# Fitting a nanobody to a GNAT family acetyltransferase

The site on this Bacillaceae acetyltransferase poses a mixed chemical problem. Its helices carry hydrophobic side chains among lysines and glutamines, while an adjoining loop presents backbone groups and charged residues. A binder must cover nonpolar surface without leaving buried polar groups short of partners.

Target sequence: MSYVIKKEVPSFEQFAALHEASGLHKSKKGNYTKEQLFEAAANSWFRVGIYDNEQLIAFGRMISDGIYQALICDVMVDPSYQNKGLGKQIIQELLTKCQESGIESIQLFAAKGKHHFYKKLGFQEREEDAPGMSLVM

Starting nanobody (VHH): QLQLVESGGGLVQAGGSLRLSCTASGSAFSMGWFRQGPGKEREFVAVILIVLEITYYVDSVKGRFTISRDNAKNTLYLQMNSLKSEDTAVYYCAAKKLSLSRDYDYWGKGTRVTVSS

Backbone model:
């Protein structure tokens, strides 16, 4: 495997290129610049990236209190690198960090069309009487 | 229902090795090993998340015990090396079928390991 896993914050250029290629927030983007999105990623409790030479080809991050809860955000894989298990590797790295930190409650909001990916990895939809709740300002 | 059947327990001298097996009748999110020593509460030993292949161990067995799985046989193993007298216990295979379960829902009957000096 020629790809390298790193836990450091990527460069802005690396992050922005992957974010653009992935189209992660295409339908909801309009209120935040790429610089703001990068700053949010840089300020995350934990992140991991997979690199092909100097190119960031997969990424994921977590918001956490460092004690018992974590929220997985911005799981992205470059479309040109699909079907190589990179998404699974990102999740493996994130969950290993949670285990090492004693964090047992891990949440995420699956992007449209991605719930099967997370279900195969063992994530479960919340119970019908205890749904996730959202509000847009 | 998920059924778990352990085997491989026995008497072994300190410093020796044993391999425990647990055959499962179906799929699970995670499977692991717990143990209960004489006069003690049941304690966690090791676990593997099946699809994610993430493993973790209690500190007292780290470096000596290895959890692994044979997918074809749907069998969980615990390789126990450098055994010590404090490892004497009944060892239980346990499974969590769904990731949101708070407790292990399925348990084997246990297999006894005795480590003599």

Structures and binding changes alike were computed, not measured in the lab. Residues are numbered sequentially along each chain, not by an antibody scheme.

In the starting model, binder residues 51 to 56 lay along the target's helices, while binder Phe29, Ser99 and Leu100 met the target's loop at Gly122 and Gln124. Each design was made from, and compared with, the best so far, called the working design.

## 1. E53L and S99H

Binder Glu53 grazed target Gln92, and binder Ser99 formed hydrogen bonds with the target's Gly122 backbone and Gln124. The design ranked far lower and was dropped. It could not be placed reliably on the target. Histidine may have been too bulky for the serine's position, though neither substitution was tested alone.

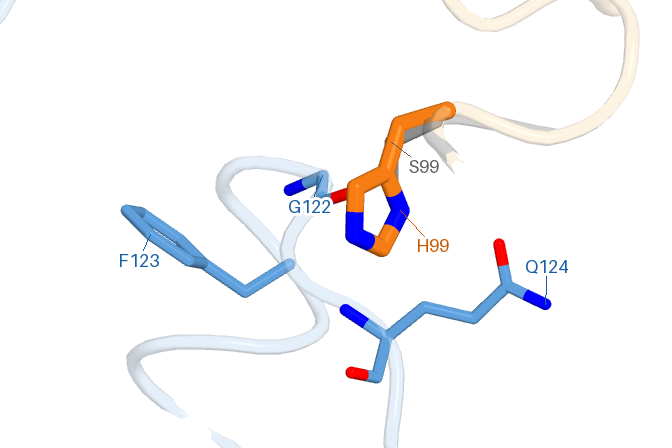
S99H overlaid on the earlier pose near target Gly122, Phe123 and Gln124, with the old side chain gray, the new one orange and target residues blue. Here and below, any dashes link polar atoms that lie close in one sampled model; the text follows the consensus of the predictions, so the two can differ.

## 2. F29Y, E53Y, L98Y and S99N

Besides Glu53 and Ser99, this design replaced binder Phe29, which rested on target Gly122, and Leu98, which brushed target Gln124. Predicted affinity was much lower, so the start remained the working design. No dependable binding mode emerged. Losing Ser99 was again a plausible cause, but only one of four.

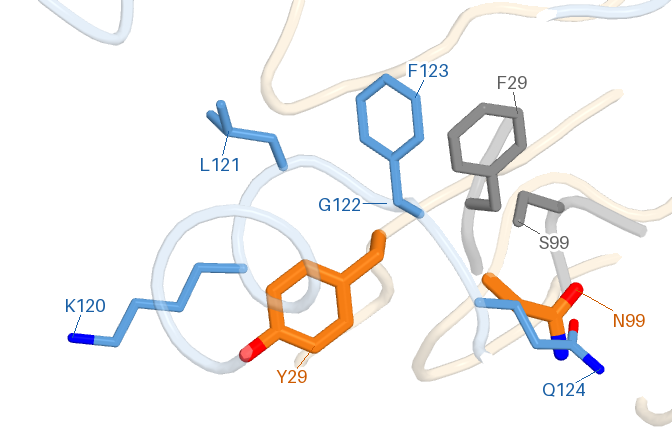
S99N and F29Y beside target residues Lys120 to Gln124.

## 3. L52Q and L100Y

Binder Leu52 lay against target Leu121 and made a backbone hydrogen bond to target Gln92. Binder Leu100 met target Gln124 through both packing and a backbone bond. The pair was far inferior by the score and was discarded. With the pose uncertain, one can only suspect that polar glutamine suited the hydrophobic Leu121 poorly.

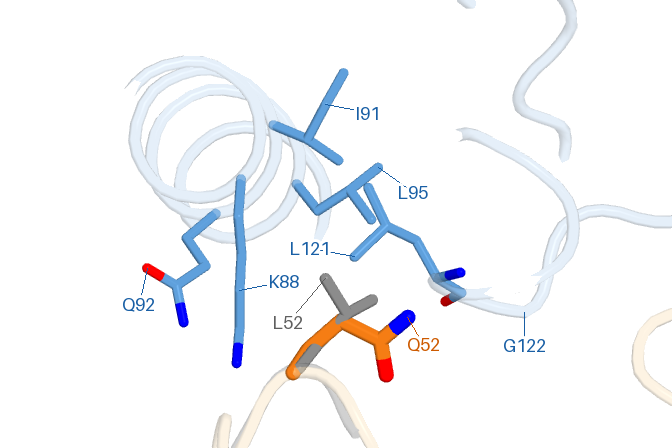
L52Q superimposed on the earlier pose, with target Gln92, Leu95 and Leu121.

## 4. I54L and Y56F

Binder Ile54 sat on target Leu95, and binder Tyr56 on target Gln99. This design ranked higher and became the working design. Leu54 reached target Gln92 as well as Leu95, Phe56 kept the Gln99 contact, and binder Glu53 gained a salt bridge with target Lys88. Leucine branches farther from the backbone than isoleucine and may have fitted the helix more closely, although either substitution could have been responsible.

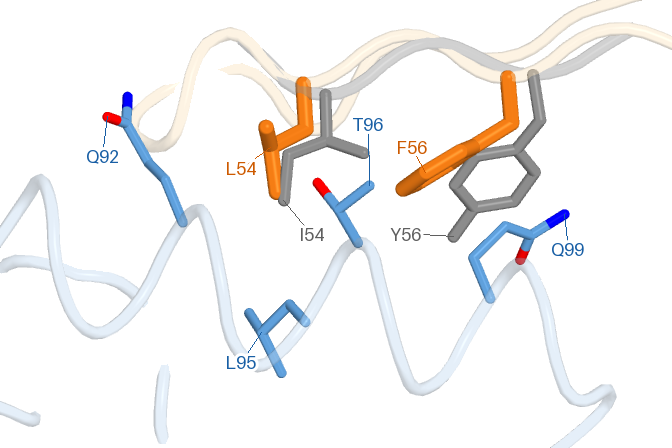
I54L and Y56F with target Gln92, Leu95, Thr96 and Gln99.

## 5. V51A

Binder Val51 touched target Leu121, and its backbone bonded to target Lys88. Alanine was predicted to boost binding and was kept. Both contacts persisted, so they do not explain the gain. Perhaps a methyl group fitted a tight space more comfortably than a branched side chain.

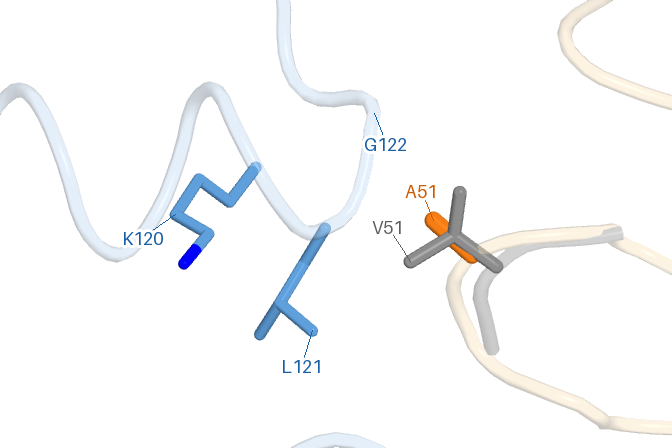
V51A next to target Lys120, Leu121 and Gly122.

## 6. L52E and F56Y

Binder Leu52 now contacted target Leu95 and Leu121, while binder Phe56 leaned on target Thr96 and Gln99. The design ranked far worse and was set aside. Its placement was unreliable. Since the start had accommodated Tyr56, the likelier cause was Glu52: burying a charge between leucines strips it of water without supplying a partner.

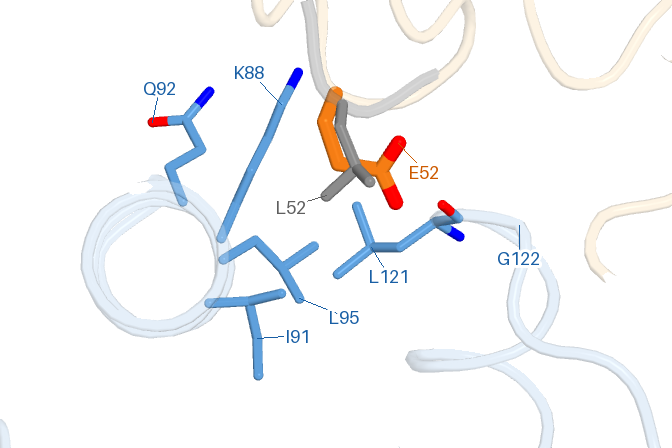
L52E overlaid on the earlier pose, among target Ile91, Gln92, Leu95 and Leu121.

## 7. A28S and F56Q

Binder Ala28 had no consistent target contact, whereas Phe56 covered target Thr96 and Gln99. Predicted affinity was lower, and neither substitution was retained. Ser28 stayed out of contact, Gln56 only skimmed Gln99, and binder Ser99 lost a hydrogen bond to target Gln124. These losses may have mattered in this background, but the two substitutions' effects could not be separated.

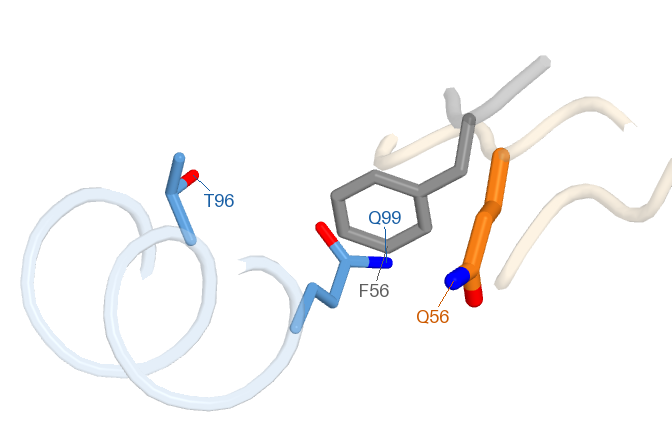
F56Q beside target Thr96 and Gln99.

## 8. L52H and S99Q

Binder Leu52 spanned the target's Leu95 and Leu121, and binder Ser99 bonded to target Gly122 and Gln124. Replacing both was predicted to diminish binding sharply, and the working design stood. No credible pose was found. Histidine is more polar than leucine and glutamine longer than serine, so either could have disturbed a close fit.

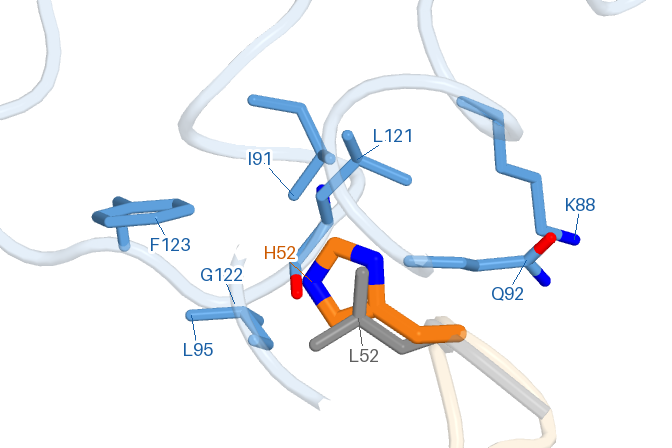
L52H laid onto the earlier pose, with target Gln92, Leu95, Leu121 and Phe123.

## 9. L49Y and L98N

Binder Leu49 made no lasting contact, and binder Leu98 rested against target Gln124. The result was superior by the score, and both substitutions were carried forward. Tyr49 just reached target Gln99 and Asn98 still lay against Gln124, while binder Leu100 lost its backbone bond to that residue. These contacts offer no clear reason for the improvement.

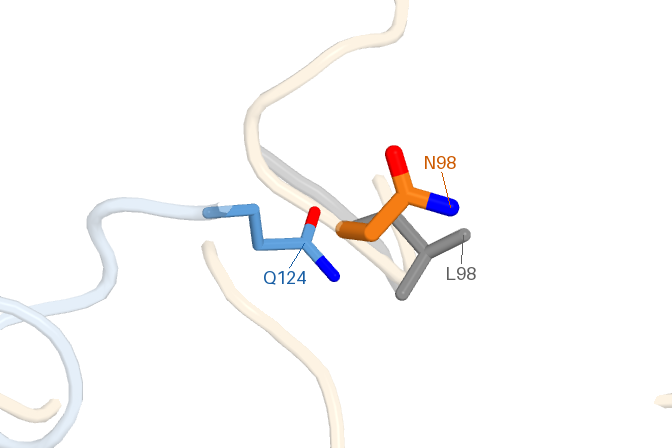
L98N alongside target Gln124.

## 10. F29L and E53T

Binder Phe29 covered target Gly122, and binder Glu53 paired with target Lys88. The design ranked lower and was not kept. Leu29 touched target Gln124 instead, and Thr53 hydrogen-bonded to target Gln92. Binder Ser99 gained contacts with Gln124 as Asn98 lost its own, and Leu100 reached target Arg126. The new contacts apparently did not repay the loss of the aromatic ring, the salt bridge or both.

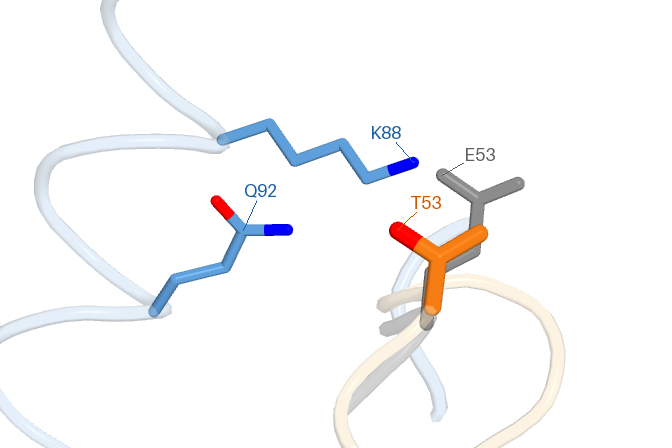
E53T with target Lys88 and Gln92.

## 11. A51K, E53Q, N98T and L100R

Binder Ala51 and Glu53 both engaged target Lys88, with Ala51 also touching Leu121. Binder Asn98 and Leu100 lay on target Gln124. Together the substitutions ranked worse and were abandoned. Lys51 contacted target Lys120 and Leu121 but lost the backbone bond, Gln53 reduced the salt bridge to a hydrogen bond, and Thr98 scarcely met Gln124. Arg100 added contacts with target Glu127 and the Glu125 backbone. Making the binder more positive near two target lysines may have outweighed those additions.

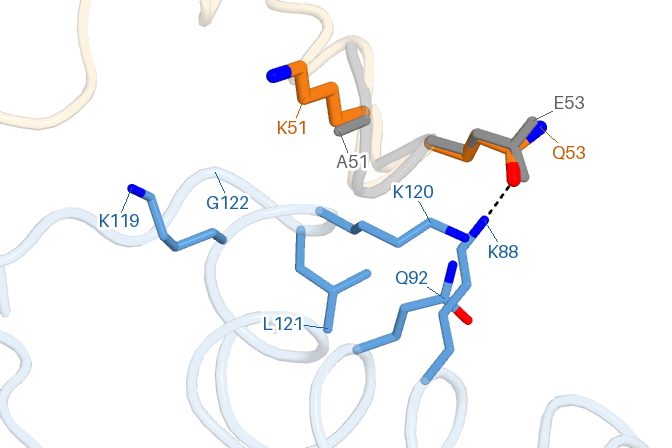
A51K and E53Q near target Lys88, Gln92, Lys120 and Leu121.

## 12. S30A, F56Q, S101Q and D105E

Of these binder residues, only Phe56 had steady target partners, Thr96 and Gln99. Predicted affinity was higher, making this the working design. Gln56 grazed Gln99, and the other three still made no regular contact. Binder Thr55 gained a backbone hydrogen bond to Gln99, while Asn98 loosened from target Gln124. The new bond may have helped, but F56Q had also appeared in the lower-ranked design 7, so the gain belongs to the combination.

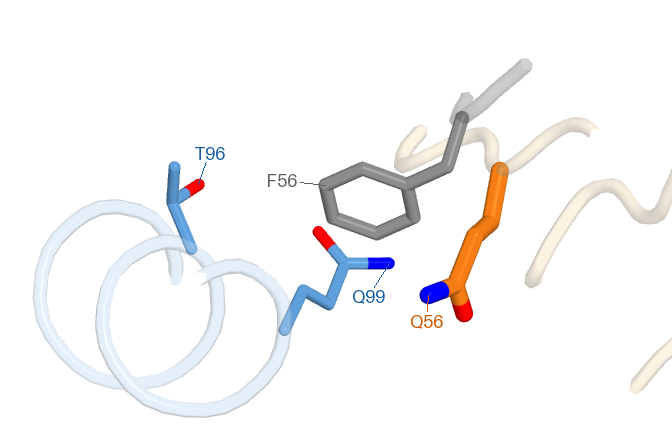
F56Q next to target Thr96 and Gln99.

## 13. A51V, Q56Y, N98E and Q101S

Binder Ala51 met target Lys88 and Leu121. Binder Gln56 and Asn98 lightly touched target Gln99 and Gln124, respectively, and Gln101 had no steady partner. This design ranked far lower and was rejected. Val51 kept alanine's contacts and Ser101 made none. Tyr56 bonded to target Thr96 and packed there and on Gln99, Glu98 lay against Gln124, and Leu100 regained its backbone bond. However, binder Thr55 lost its bond to Gln99, and binder Arg102 its salt bridge with target Glu104. Those losses, and the return of valine, may have cost more than the added contacts supplied.

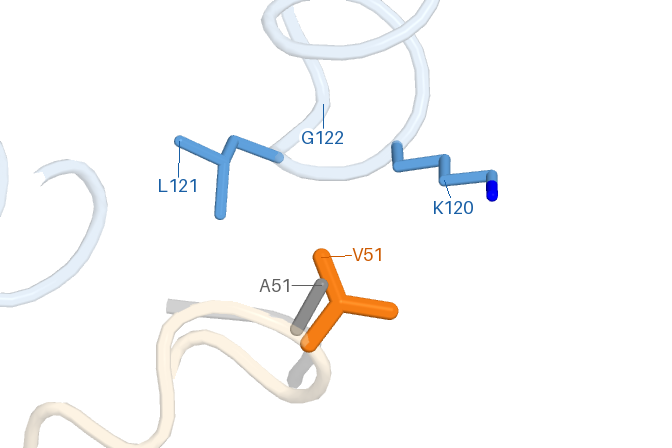
A51V beside target Lys120, Leu121 and Gly122.

## 14. L54Q

Binder Leu54 nestled against target Gln92 and Leu95. Glutamine was far inferior by the score, so leucine stayed. Gln54 still touched Gln92 and bonded to its backbone and to target Thr96, but the Leu95 contact and binder Thr55's backbone bond disappeared. New hydrogen bonds seemed a poor exchange for hydrophobic packing, perhaps because those polar groups could already bond to water.

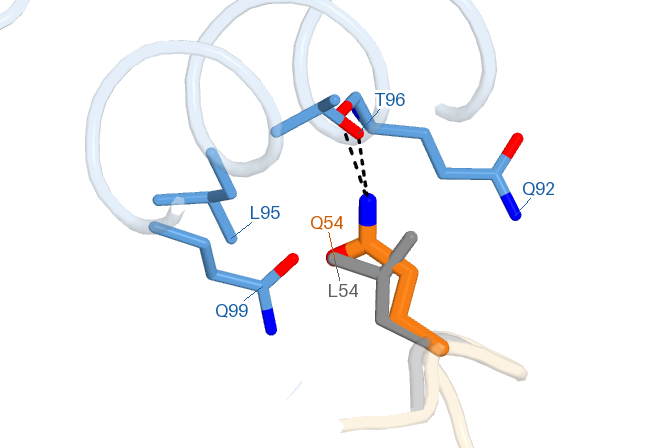
L54Q with target Gln92, Leu95, Thr96 and Gln99.

## 15. Y49N

Binder Tyr49 made only glancing contact with target Gln99. Predicted affinity was much lower with asparagine, and tyrosine was retained. Asn49 had no steady target contact, and binder Leu54 lost its packing against target Gln92. The ring may have supported the neighboring binder loop, a role its slight direct contact would not reveal.

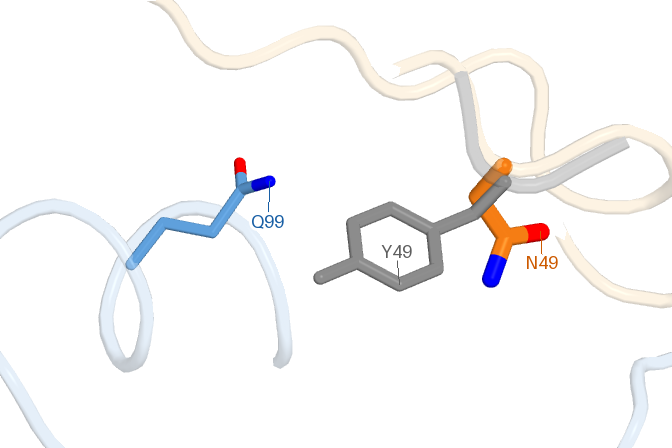
Y49N near target Gln99.

## 16. A51G and L100R

The methyl of binder Ala51 touched target Leu121, and binder Leu100 rested on target Gln124. The pair ranked far worse and was dropped. Gly51 kept the backbone bond to target Lys88 but lost Leu121, while Arg100 again added target Glu125 and Glu127. Glycine's missing methyl and greater flexibility could explain this, but so could arginine, which was also present in the lower-ranked design 11.

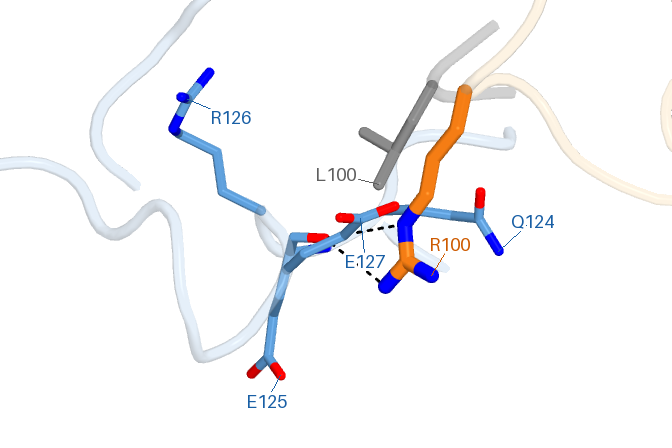
L100R along target Gln124, Glu125, Arg126 and Glu127.

## 17. Y49L and A51V

Binder Tyr49, which brushed target Gln99, and Ala51, which met target Lys88 and Leu121, reverted to their starting residues. This was predicted to diminish binding and was not adopted. Leu49 lost touch with the target, while Val51 kept both contacts. Nearby, binder Leu52 left target Leu95, Glu53 lost its salt bridge and Thr55 its backbone bond. One or both positions therefore seemed to influence how the whole segment sat.

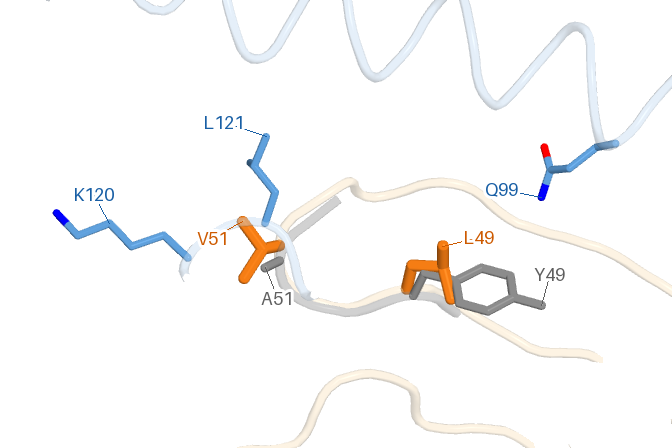
A51V and Y49L with target Gln99, Lys120 and Leu121.

## 18. L54R

Binder Leu54 lay across target Gln92 and Leu95. With arginine the design ranked far lower, leaving the working design unchanged. Arg54 hydrogen-bonded to target Thr96 and Gln99 and leaned on Thr96, but gave up both of leucine's contacts, and binder Thr55 lost its backbone bond. As with glutamine, polar contacts apparently could not replace packing against Leu95.

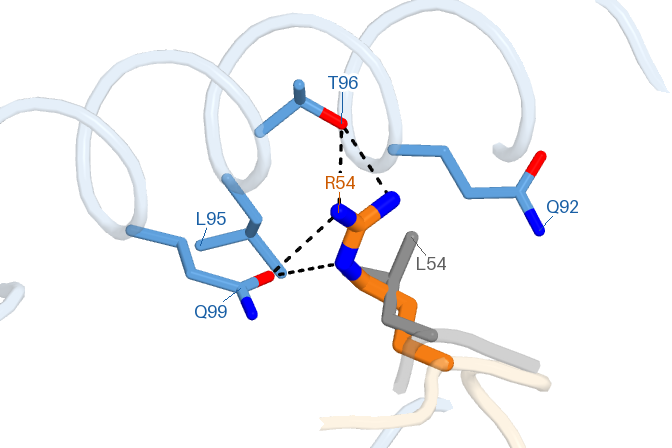
L54R among target Gln92, Leu95, Thr96 and Gln99.

## What the predictions favor

The best overall was design 12, which ranked far higher than the start. It carried S30A, L49Y, V51A, I54L, Y56Q, L98N, S101Q and D105E, and its interface was predicted with confidence.

Final sequence: QLQLVESGGGLVQAGGSLRLSCTASGSAFAMGWFRQGPGKEREFVAVIYIALELTQYVDSVKGRFTISRDNAKNTLYLQMNSLKSEDTAVYYCAAKKNSLQRDYEYWGKGTRVTVSS

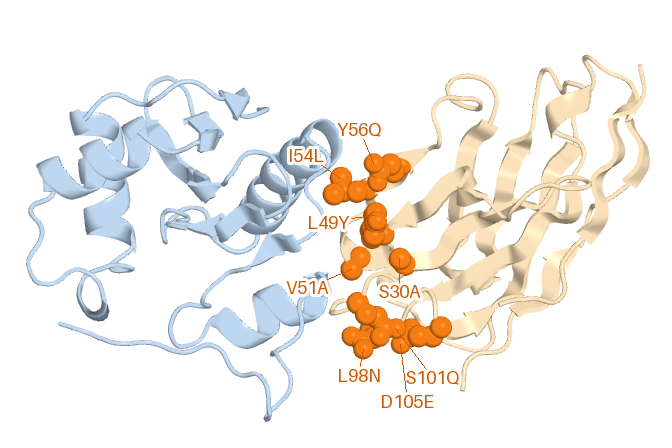
The whole final complex, with the target pale blue, the binder pale orange and side chains that differ from the start as orange spheres.

Against the target's helices, the predictions favor a compact hydrophobic surface: binder Ala51, Leu52 and Leu54 together covering target Leu95 and Leu121. Backbone hydrogen bonds from binder positions 51, 52 and 55 reach target Lys88, Gln92 and Gln99, and an acidic residue at 53 pairs with Lys88. Binder Tyr49 appears to support this segment. Single substitutions back the preferences at 49, 51 and 54, whereas the others rest on combined changes or modelled contacts.

At the target's loops, the favored arrangement has binder Phe29 on target Gly122, a small polar Ser99 bonding to Gly122 and Gln124, Leu100 against Gln124, and Arg102 paired with target Glu104.

The predictions argue against polar or charged side chains at binder positions 52 and 54, departures from alanine at 51, a small polar residue at 49 and larger residues at 99. They also discourage adding side-chain hydrogen bonds at the expense of hydrophobic packing or the backbone bonds along the helix.